The binder covers a mostly helical surface of a MarR family transcriptional regulator from Alphaproteobacteria. The surface runs from a strand and its neighboring loops, across a hydrophobic patch, to charged side chains on the helices beyond.

Target sequence: MSILSPQNSIPDALPGPPFFGALLRVVWQHVRDRMLQAIHEAGFADFQEAHFAVFSFPLPDGMRPSELARQKRMSRQAVNYLLSQLEDLGYVERRAADGSDRRLVYLTPRGHEVVAAIFGCLRQLHEQWSKEVGKERFDDFVDVLKQLSTKAQEPTNR

Starting binder, an 86-residue minibinder: DDEEIYRRYIEEIRESLEELFLLLFLASNEEDFEQARDQMKNVKKLVDKASKYGDDGDEFKFYKRRFEFLKVQYRNSYKQYMRRNQ

Structure prediction before any mutation:
């Protein structure tokens, strides 16, 4: 299946930078759909699309819920709701650190299997798209995404 | 002081594992995979050093589990890379 399906027709040419966000959203939606399908096919049918809000990079593995809320730009209540669901389903667990009343969130072995399914899906999608657009062109696209992603994650010097 | 040194190693392990995750997630050429290999060696060194200062606490145990998982992901990703570029 190509990156763009006929049912999501795009005009012949999209001028200028204002359309990049819409294109990114369309492509990202497809990636999320493929990841969810791969997770379900791996045997994790109870994993829901909403869980990606917390079960995504940075992963809830060695983090405080408050830190996770800040990094995901979510309320603490929303994060705790989703973490409770993921814990009930066996994908994460919360443990008090020794000598502290603060709890950290960790992935369980079942949670790691979900991440493995995601990595497998992303590797398959990489190969598919590389064939569809050409290896050199897709490699350049990935390099651009890496550059932009790295820049967005750098802390400000002030 | 032994507790302070142990905690410093644990923090370094956490940070090094986050970096390793990103290296593997974004790896697309031989240089990227070389950096991931170097980081895996660094994580192993830190884990070995931390183990001399304490028993397996919960946090250390979870970081060792994450390291084992990332080693598997490295092997799978590098195998795919090698097939694409042979």
């Amino acid at each position: 299946m190509s990156i763009l399906s006929p049912q999501n027709s795009i005009p012949d040419a999209l001028p200028g930078p204002p359309f990049f966000g819409a294109l990114l959203r369309v492509v990202w939606q497809h990636v999320r759909d493929r990841m969810l399908q791969a997770i379900h096919e791996a045997g994790f049918a109870d994993f829901q699309e909403a869980h990606f809000a917390v079960f995504s990079f940075p992963l809830p593995d060695g983090m405080r819920p408050s830190e996770l809320a800040r990094q995901k730009r979510m309320s603490r209540q929303a994060v705790n709701y989703l973490l409770s669901q993921l814990e009930d389903l066996g994908y994460v667990e919360r443990r008090a650190a020794d000598g502290s009343d603060r709890r950290l969130v960790y992935l369980t072995p079942r949670g790691h299997e979900v991440v493995a399914a995601i990595f497998g899906c992303l590797r398959q999608l990489h190969e598919q798209w590389s064939k569809e657009v050409g290896k050199e062109r897709f490699d350049d696209f990935v390099d651009v995404l890496k550059q932009l992603s790295t820049k967005a994650q750098e802390p400000t010097n002030r | 002081d032994d507790e302070e040194i142990y905690r410093r190693y644990i923090e370094e392990i956490r940070e090094s594992l986050e970096e390793l995750f990103l290296l593997l997630f974004l790896a697309s050429n031989e240089e990227d995979f070389e950096q991931a290999r170097d980081q895996m060696k660094n994580v192993k060194k830190l884990v070995d050093k931390a183990s001399k200062y304490g028993d397996d606490g919960d946090e250390f145990k979870f970081y060792k589990r994450r390291f084992e998982f990332l080693k598997v992901q490295y092997r799978n990703s590098y195998k795919q890379y090698m097939r694409r570029n042979q």

The binder's first and third helices make most of the starting contacts. All structures and binding effects described here are computed, not measured.

## Variant 1: L26D/E59V/Q73I

The L26D/E59V/Q73I mutation is predicted to severely compromise affinity. In the starting binder, the Leu26 backbone hydrogen-bonds to target Lys146, Glu59 grazes Leu104 and Tyr106, and Gln73 lies against Phe119 while hydrogen-bonding to Arg123. Isoleucine cannot make that side-chain bond, but the variant has no reliable pose, so the cause is uncertain. The starting design stays.

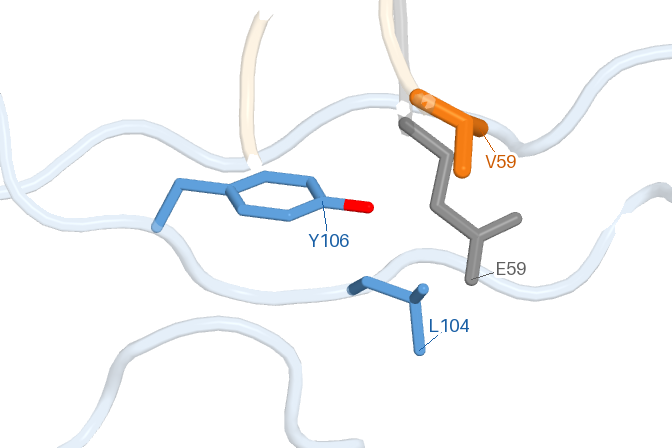
E59V near target Leu104 and Tyr106, overlaid on the earlier pose, with the old side chain gray, the new one orange and target residues blue. In every panel, a dashed line is a polar contact in that particular model; the text follows the consensus of the predictions, so the two can differ.

## Variant 2: F21Y/R84M

The call for F21Y/R84M is that predicted binding is up. Binder Tyr21 keeps phenylalanine's contacts with target Phe57, Leu59 and Phe119. At the end of the third helix, Met84 settles against target His126 and Glu127, which arginine only skimmed. That closer fit may explain the gain, although neither substitution is tested alone. This becomes the best design so far.

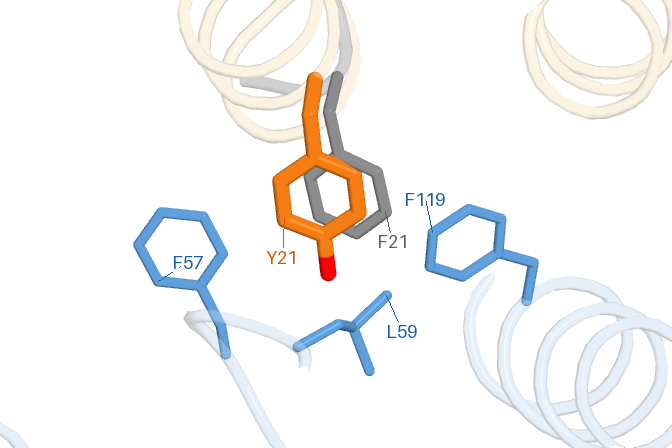
F21Y with target Phe57, Leu59 and Phe119.

## Variant 3: F69T/M84D

Under F69T/M84D, modelled affinity moves sharply downward, and no dependable pose emerges. Binder Phe69 normally covers target His112, Val115, Ala116 and Phe119, a patch threonine is probably too small to fill. Aspartate at 84 would also bring negative charge toward target Glu127. Both are dropped.

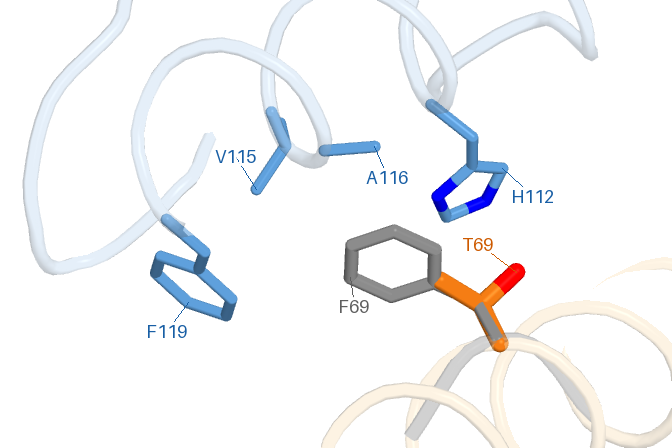
F69T, overlaid on the earlier pose, with target His112, Val115, Ala116 and Phe119.

## Variant 4: F62T/F69N

If F62T/F69N is introduced, binding is expected to weaken greatly. The binder loses the Phe69 ring along with Phe62, which rests on target Glu93, Arg95 and Tyr106. Small polar side chains presumably cannot replace those broad faces, and the binder cannot be placed with confidence. Neither is kept.

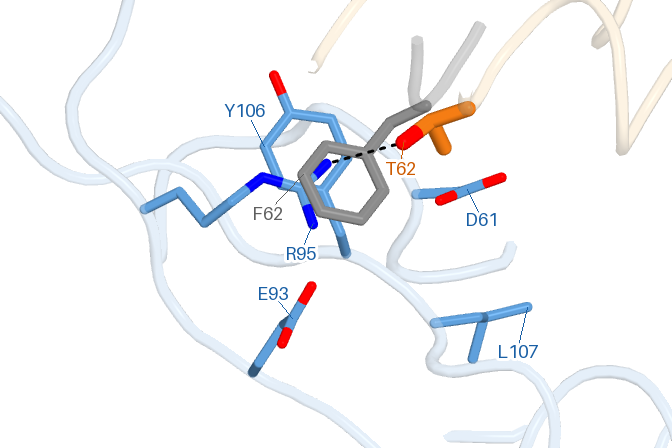
F62T with target Asp61, Glu93, Arg95, Tyr106 and Leu107.

## Variant 5: R7F/E18P

Provided R7F/E18P is present, the binder's predicted grip stays about the same. In the first helix, Arg7 gives up a hydrogen bond to the backbone of target Asp98, and Glu18 a glancing contact with Phe57. Neither replacement engages the target consistently. Binder Tyr21 trades some packing for hydrogen bonds to Asp61 and His112, which may compensate. The pair is not adopted.

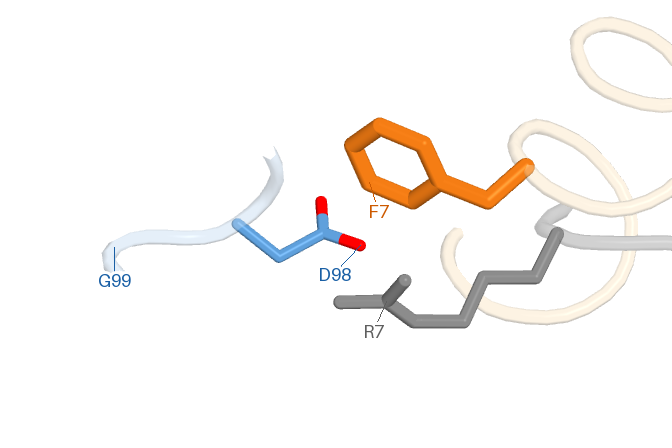
R7F near target Asp98 and Gly99.

## Variant 6: E59M/R66N

The E59M/R66N mutation compromises predicted affinity. Met59 removes a negative charge near target Asp98 but loses glutamate's contact with Leu104. Asn66 gives up arginine's salt bridge and backbone hydrogen bond with target Asp61, and binder Phe62 loses contact with Glu93 and Arg95. These losses apparently outweigh any relief of repulsion, and the variant is set aside.

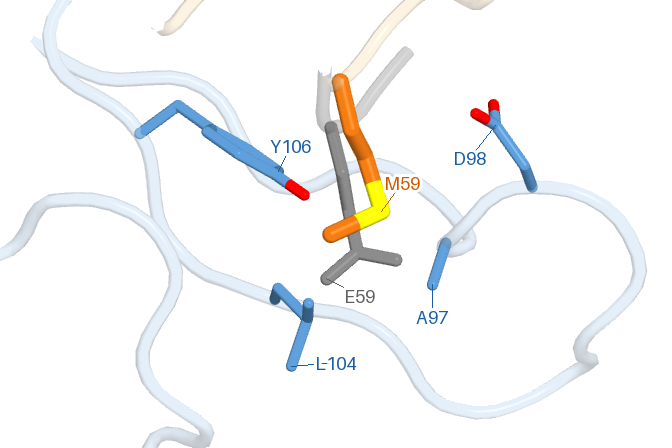
E59M near target Ala97, Asp98, Leu104 and Tyr106.

## Variant 7: R66T/Q80F/R83K

For R66T/Q80F/R83K, the computed call is that binding is up. Binder Thr66 hydrogen-bonds to target Asp61, so a gain is possible without the salt bridge there. Phe80 trades glutamine's hydrogen bond to the Arg123 backbone for wider contact across target Arg123, His126 and Glu127, whose side chains offer carbon surface to a ring. Lys83 preserves the salt bridge with Glu127. The credit cannot be divided, and all three enter the best design so far.

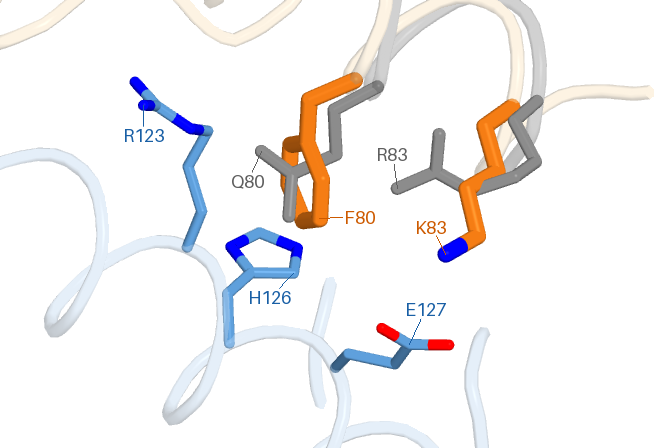
Q80F and R83K with target Arg123, His126 and Glu127.

## Variant 8: S28Y/F69Q

With S28Y/F69Q, predicted affinity moves far downward. Ser28, in a binder loop, normally hydrogen-bonds to target Lys146, and tyrosine may be too bulky there. Glutamine is also a polar substitute for Phe69 on a largely hydrophobic patch. No trustworthy pose is available to separate these explanations, and both substitutions are dropped.

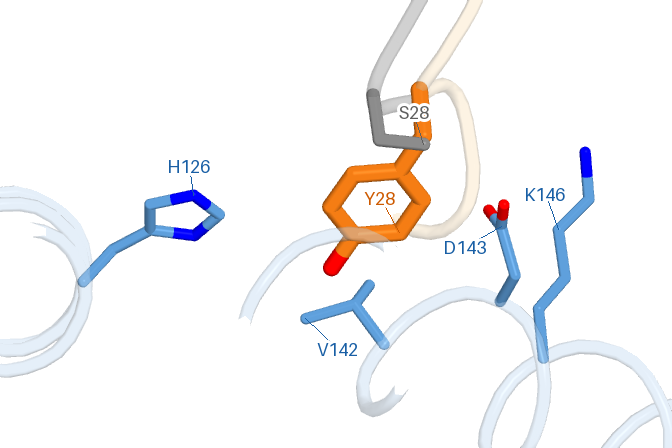
S28Y with target His126, Val142, Asp143 and Lys146.

## Variant 9: R65Q/M84L

If R65Q/M84L is introduced, modelled binding weakens. Binder Arg65 forms a salt bridge with target Glu93, hydrogen-bonds to the Leu107 backbone and leans on Pro109. The shorter, neutral glutamine merely brushes His112, while Leu84 loses methionine's contact with Glu127. A salt bridge between binder Asp58 and target Arg95 appears but evidently does not compensate. Neither substitution is retained.

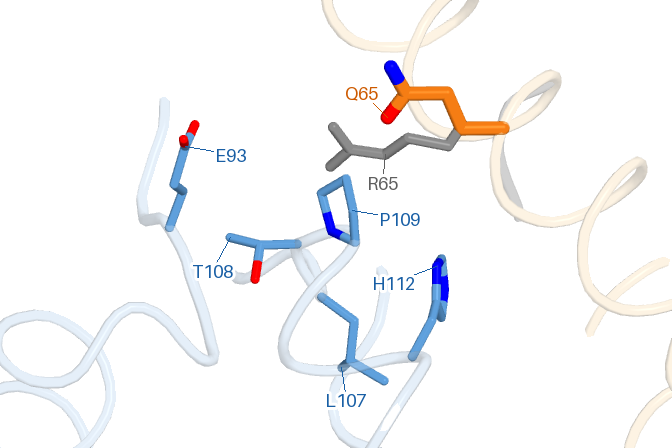
R65Q with target Glu93, Leu107, Thr108, Pro109 and His112.

## Variant 10: L22I/L24F

With L22I/L24F present, the binder's hold is expected to stay roughly level. Ile22 meets target Phe57 as leucine does, and Phe24 turns a marginal contact with target Phe119 into a fuller one. The added hydrophobic contact brings no clear benefit, so the best design so far stands.

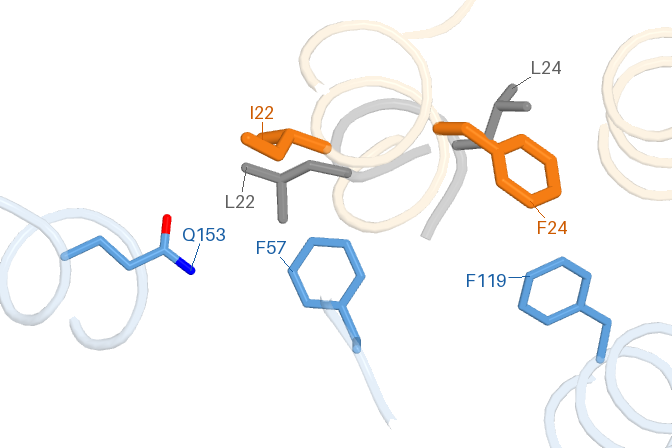
L22I and L24F with target Phe57, Phe119 and Gln153.

## Variant 11: L26F/E59K/N76V

The L26F/E59K/N76V mutation is predicted to compromise affinity. Binder positions 26 and 76 remain at the fringe, near target Lys146 and Arg123 respectively. Lys59 keeps the Leu104 contact and removes the like-charge pairing with target Asp98. The contacts do not explain the decline, and the variant is not kept.

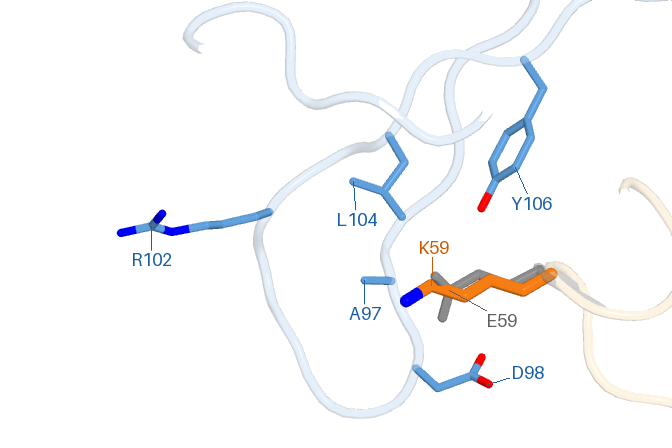
E59K with target Ala97, Asp98, Arg102, Leu104 and Tyr106.

## Variant 12: L22Y/N85F

The call for L22Y/N85F is that modelled binding is down. Binder Tyr22 still lies against target Phe57. Near the binder's C-terminus, Phe85 touches target Lys135 but cannot accept the hydrogen bond that asparagine does. That loss is a plausible cause, though the larger residue at 22 may contribute. Both are discarded.

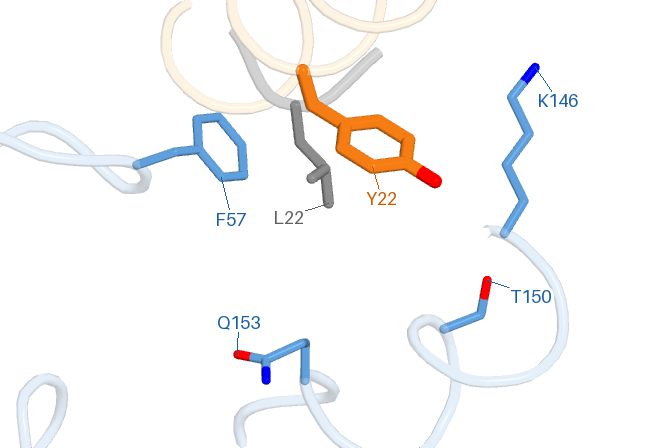
L22Y with target Phe57, Lys146, Thr150 and Gln153.

## Variant 13: S28E/F62Y

Under S28E/F62Y, computed affinity moves steeply downward. Binder Glu28 loses serine's hydrogen bond to target Lys146 and sits against Val142, where nearby Asp139 and Asp143 probably repel it. Tyr62 leaves target Glu93 and Arg95, keeps Tyr106, touches His112, and hydrogen-bonds to Asp61 and the Leu107 backbone. Either change could contribute, and the pair is not carried forward.

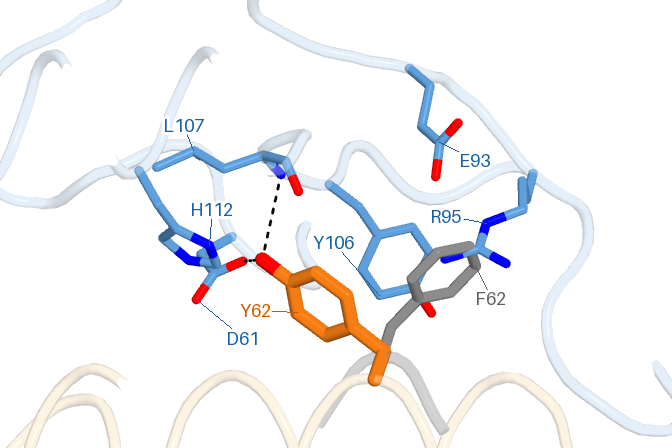
F62Y with target Asp61, Glu93, Arg95, Tyr106, Leu107 and His112.

## Variant 14: F25L/D58T

If F25L/D58T is introduced, binding is predicted to improve. Binder Leu25 keeps the contacts with target Phe57 and Phe119, so a ring seems unnecessary there. Asp58 has no lasting partner in the preceding design, whereas Thr58 hydrogen-bonds to target Asp98 through both backbone and side chain. A neutral hydroxyl plausibly suits that acidic loop better than a carboxylate. Both join the best design so far.

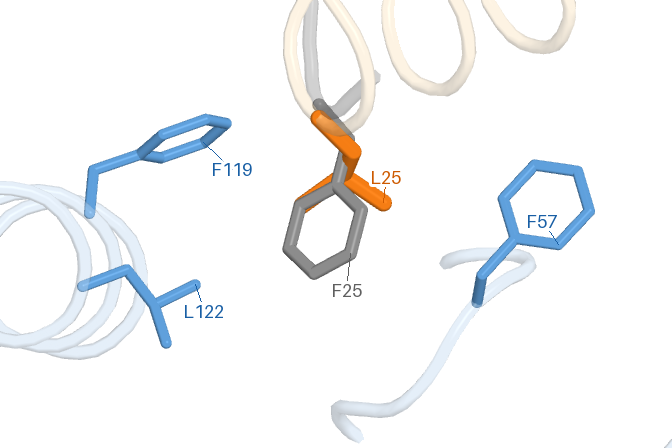
F25L with target Phe57, Phe119 and Leu122.

## Variant 15: F62Y/S77N

Provided F62Y/S77N is present, the binder's modelled hold tightens. This time binder Tyr62 stays on target Glu93, Arg95 and Tyr106 and adds a hydrogen bond to Glu93. Asn77 maintains serine's hydrogen bond to target Arg123. The result points toward Glu28 as the liability in variant 13, although the backgrounds differ. This becomes the best design so far.

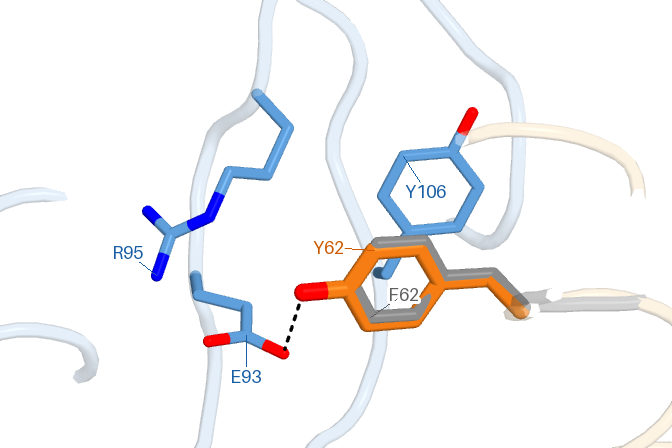
F62Y with target Glu93, Arg95 and Tyr106.

## Variant 16: S28F/Y62N/M84W

The S28F/Y62N/M84W mutation heavily compromises predicted affinity. Binder Phe28 touches target Val142 but forfeits the Lys146 hydrogen bond, and Asn62 retains only Tyr106 among the ring's partners. Trp84 extends from target Glu127 to Lys131, while binder Lys83 loses its salt bridge. The new hydrophobic contacts apparently cannot offset these losses, and none of the three is kept.

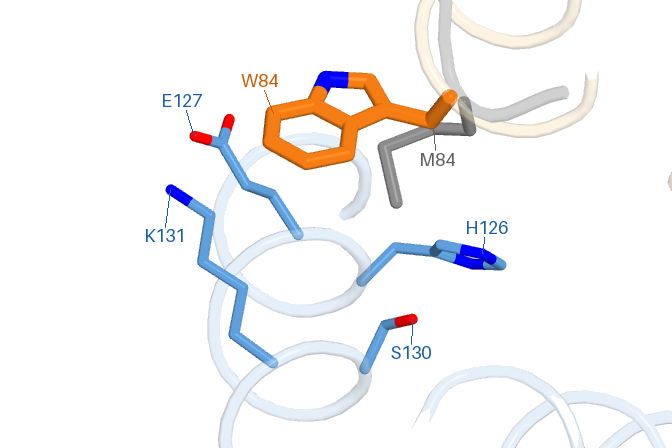
M84W with target His126, Glu127, Ser130 and Lys131.

## The final design

Variant 15 is the best overall and is predicted to bind far better than the start, with a confidently modelled interface. It carries F21Y/F25L/D58T/F62Y/R66T/S77N/Q80F/R83K/R84M.

Final sequence: DDEEIYRRYIEEIRESLEELYLLLLLASNEEDFEQARDQMKNVKKLVDKASKYGDDGTEFKYYKRTFEFLKVQYRNNYKFYMKMNQ

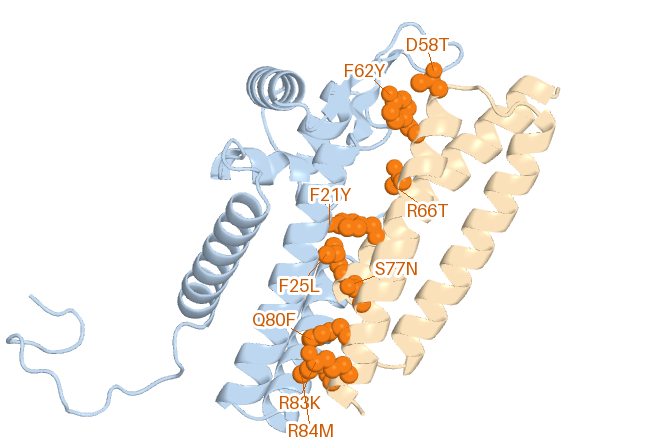
The final complex, with the target pale blue, the binder pale orange and side chains that differ from the start as orange spheres.

## What this target wants

The predictions favor a hydrophobic center, with binder Phe69 on target His112, Val115 and Ala116, and Tyr21, Leu22 and Leu25 around Phe57 and Phe119. Toward the target's strand, they favor an aromatic ring at binder position 62, ideally tyrosine bonded to Glu93, and arginine at 65. Threonines at 58 and 66 supply hydrogen bonds to target Asp98 and Asp61.

At the other end, the favored binder places Phe80 and Met84 along the target helix bearing Glu127, with a positive charge at 83. Small polar residues at binder positions 28, 77 and 85 hydrogen-bond to target Lys146, Arg123 and Lys135, respectively.

The predictions disfavor smaller polar residues at 62 or 69, bulky or acidic residues at 28, and the loss of Arg65 or Asn85. Every variant replacing Glu59 or Met84 also fares worse. Because substitutions always come in groups, each single-position preference remains an inference.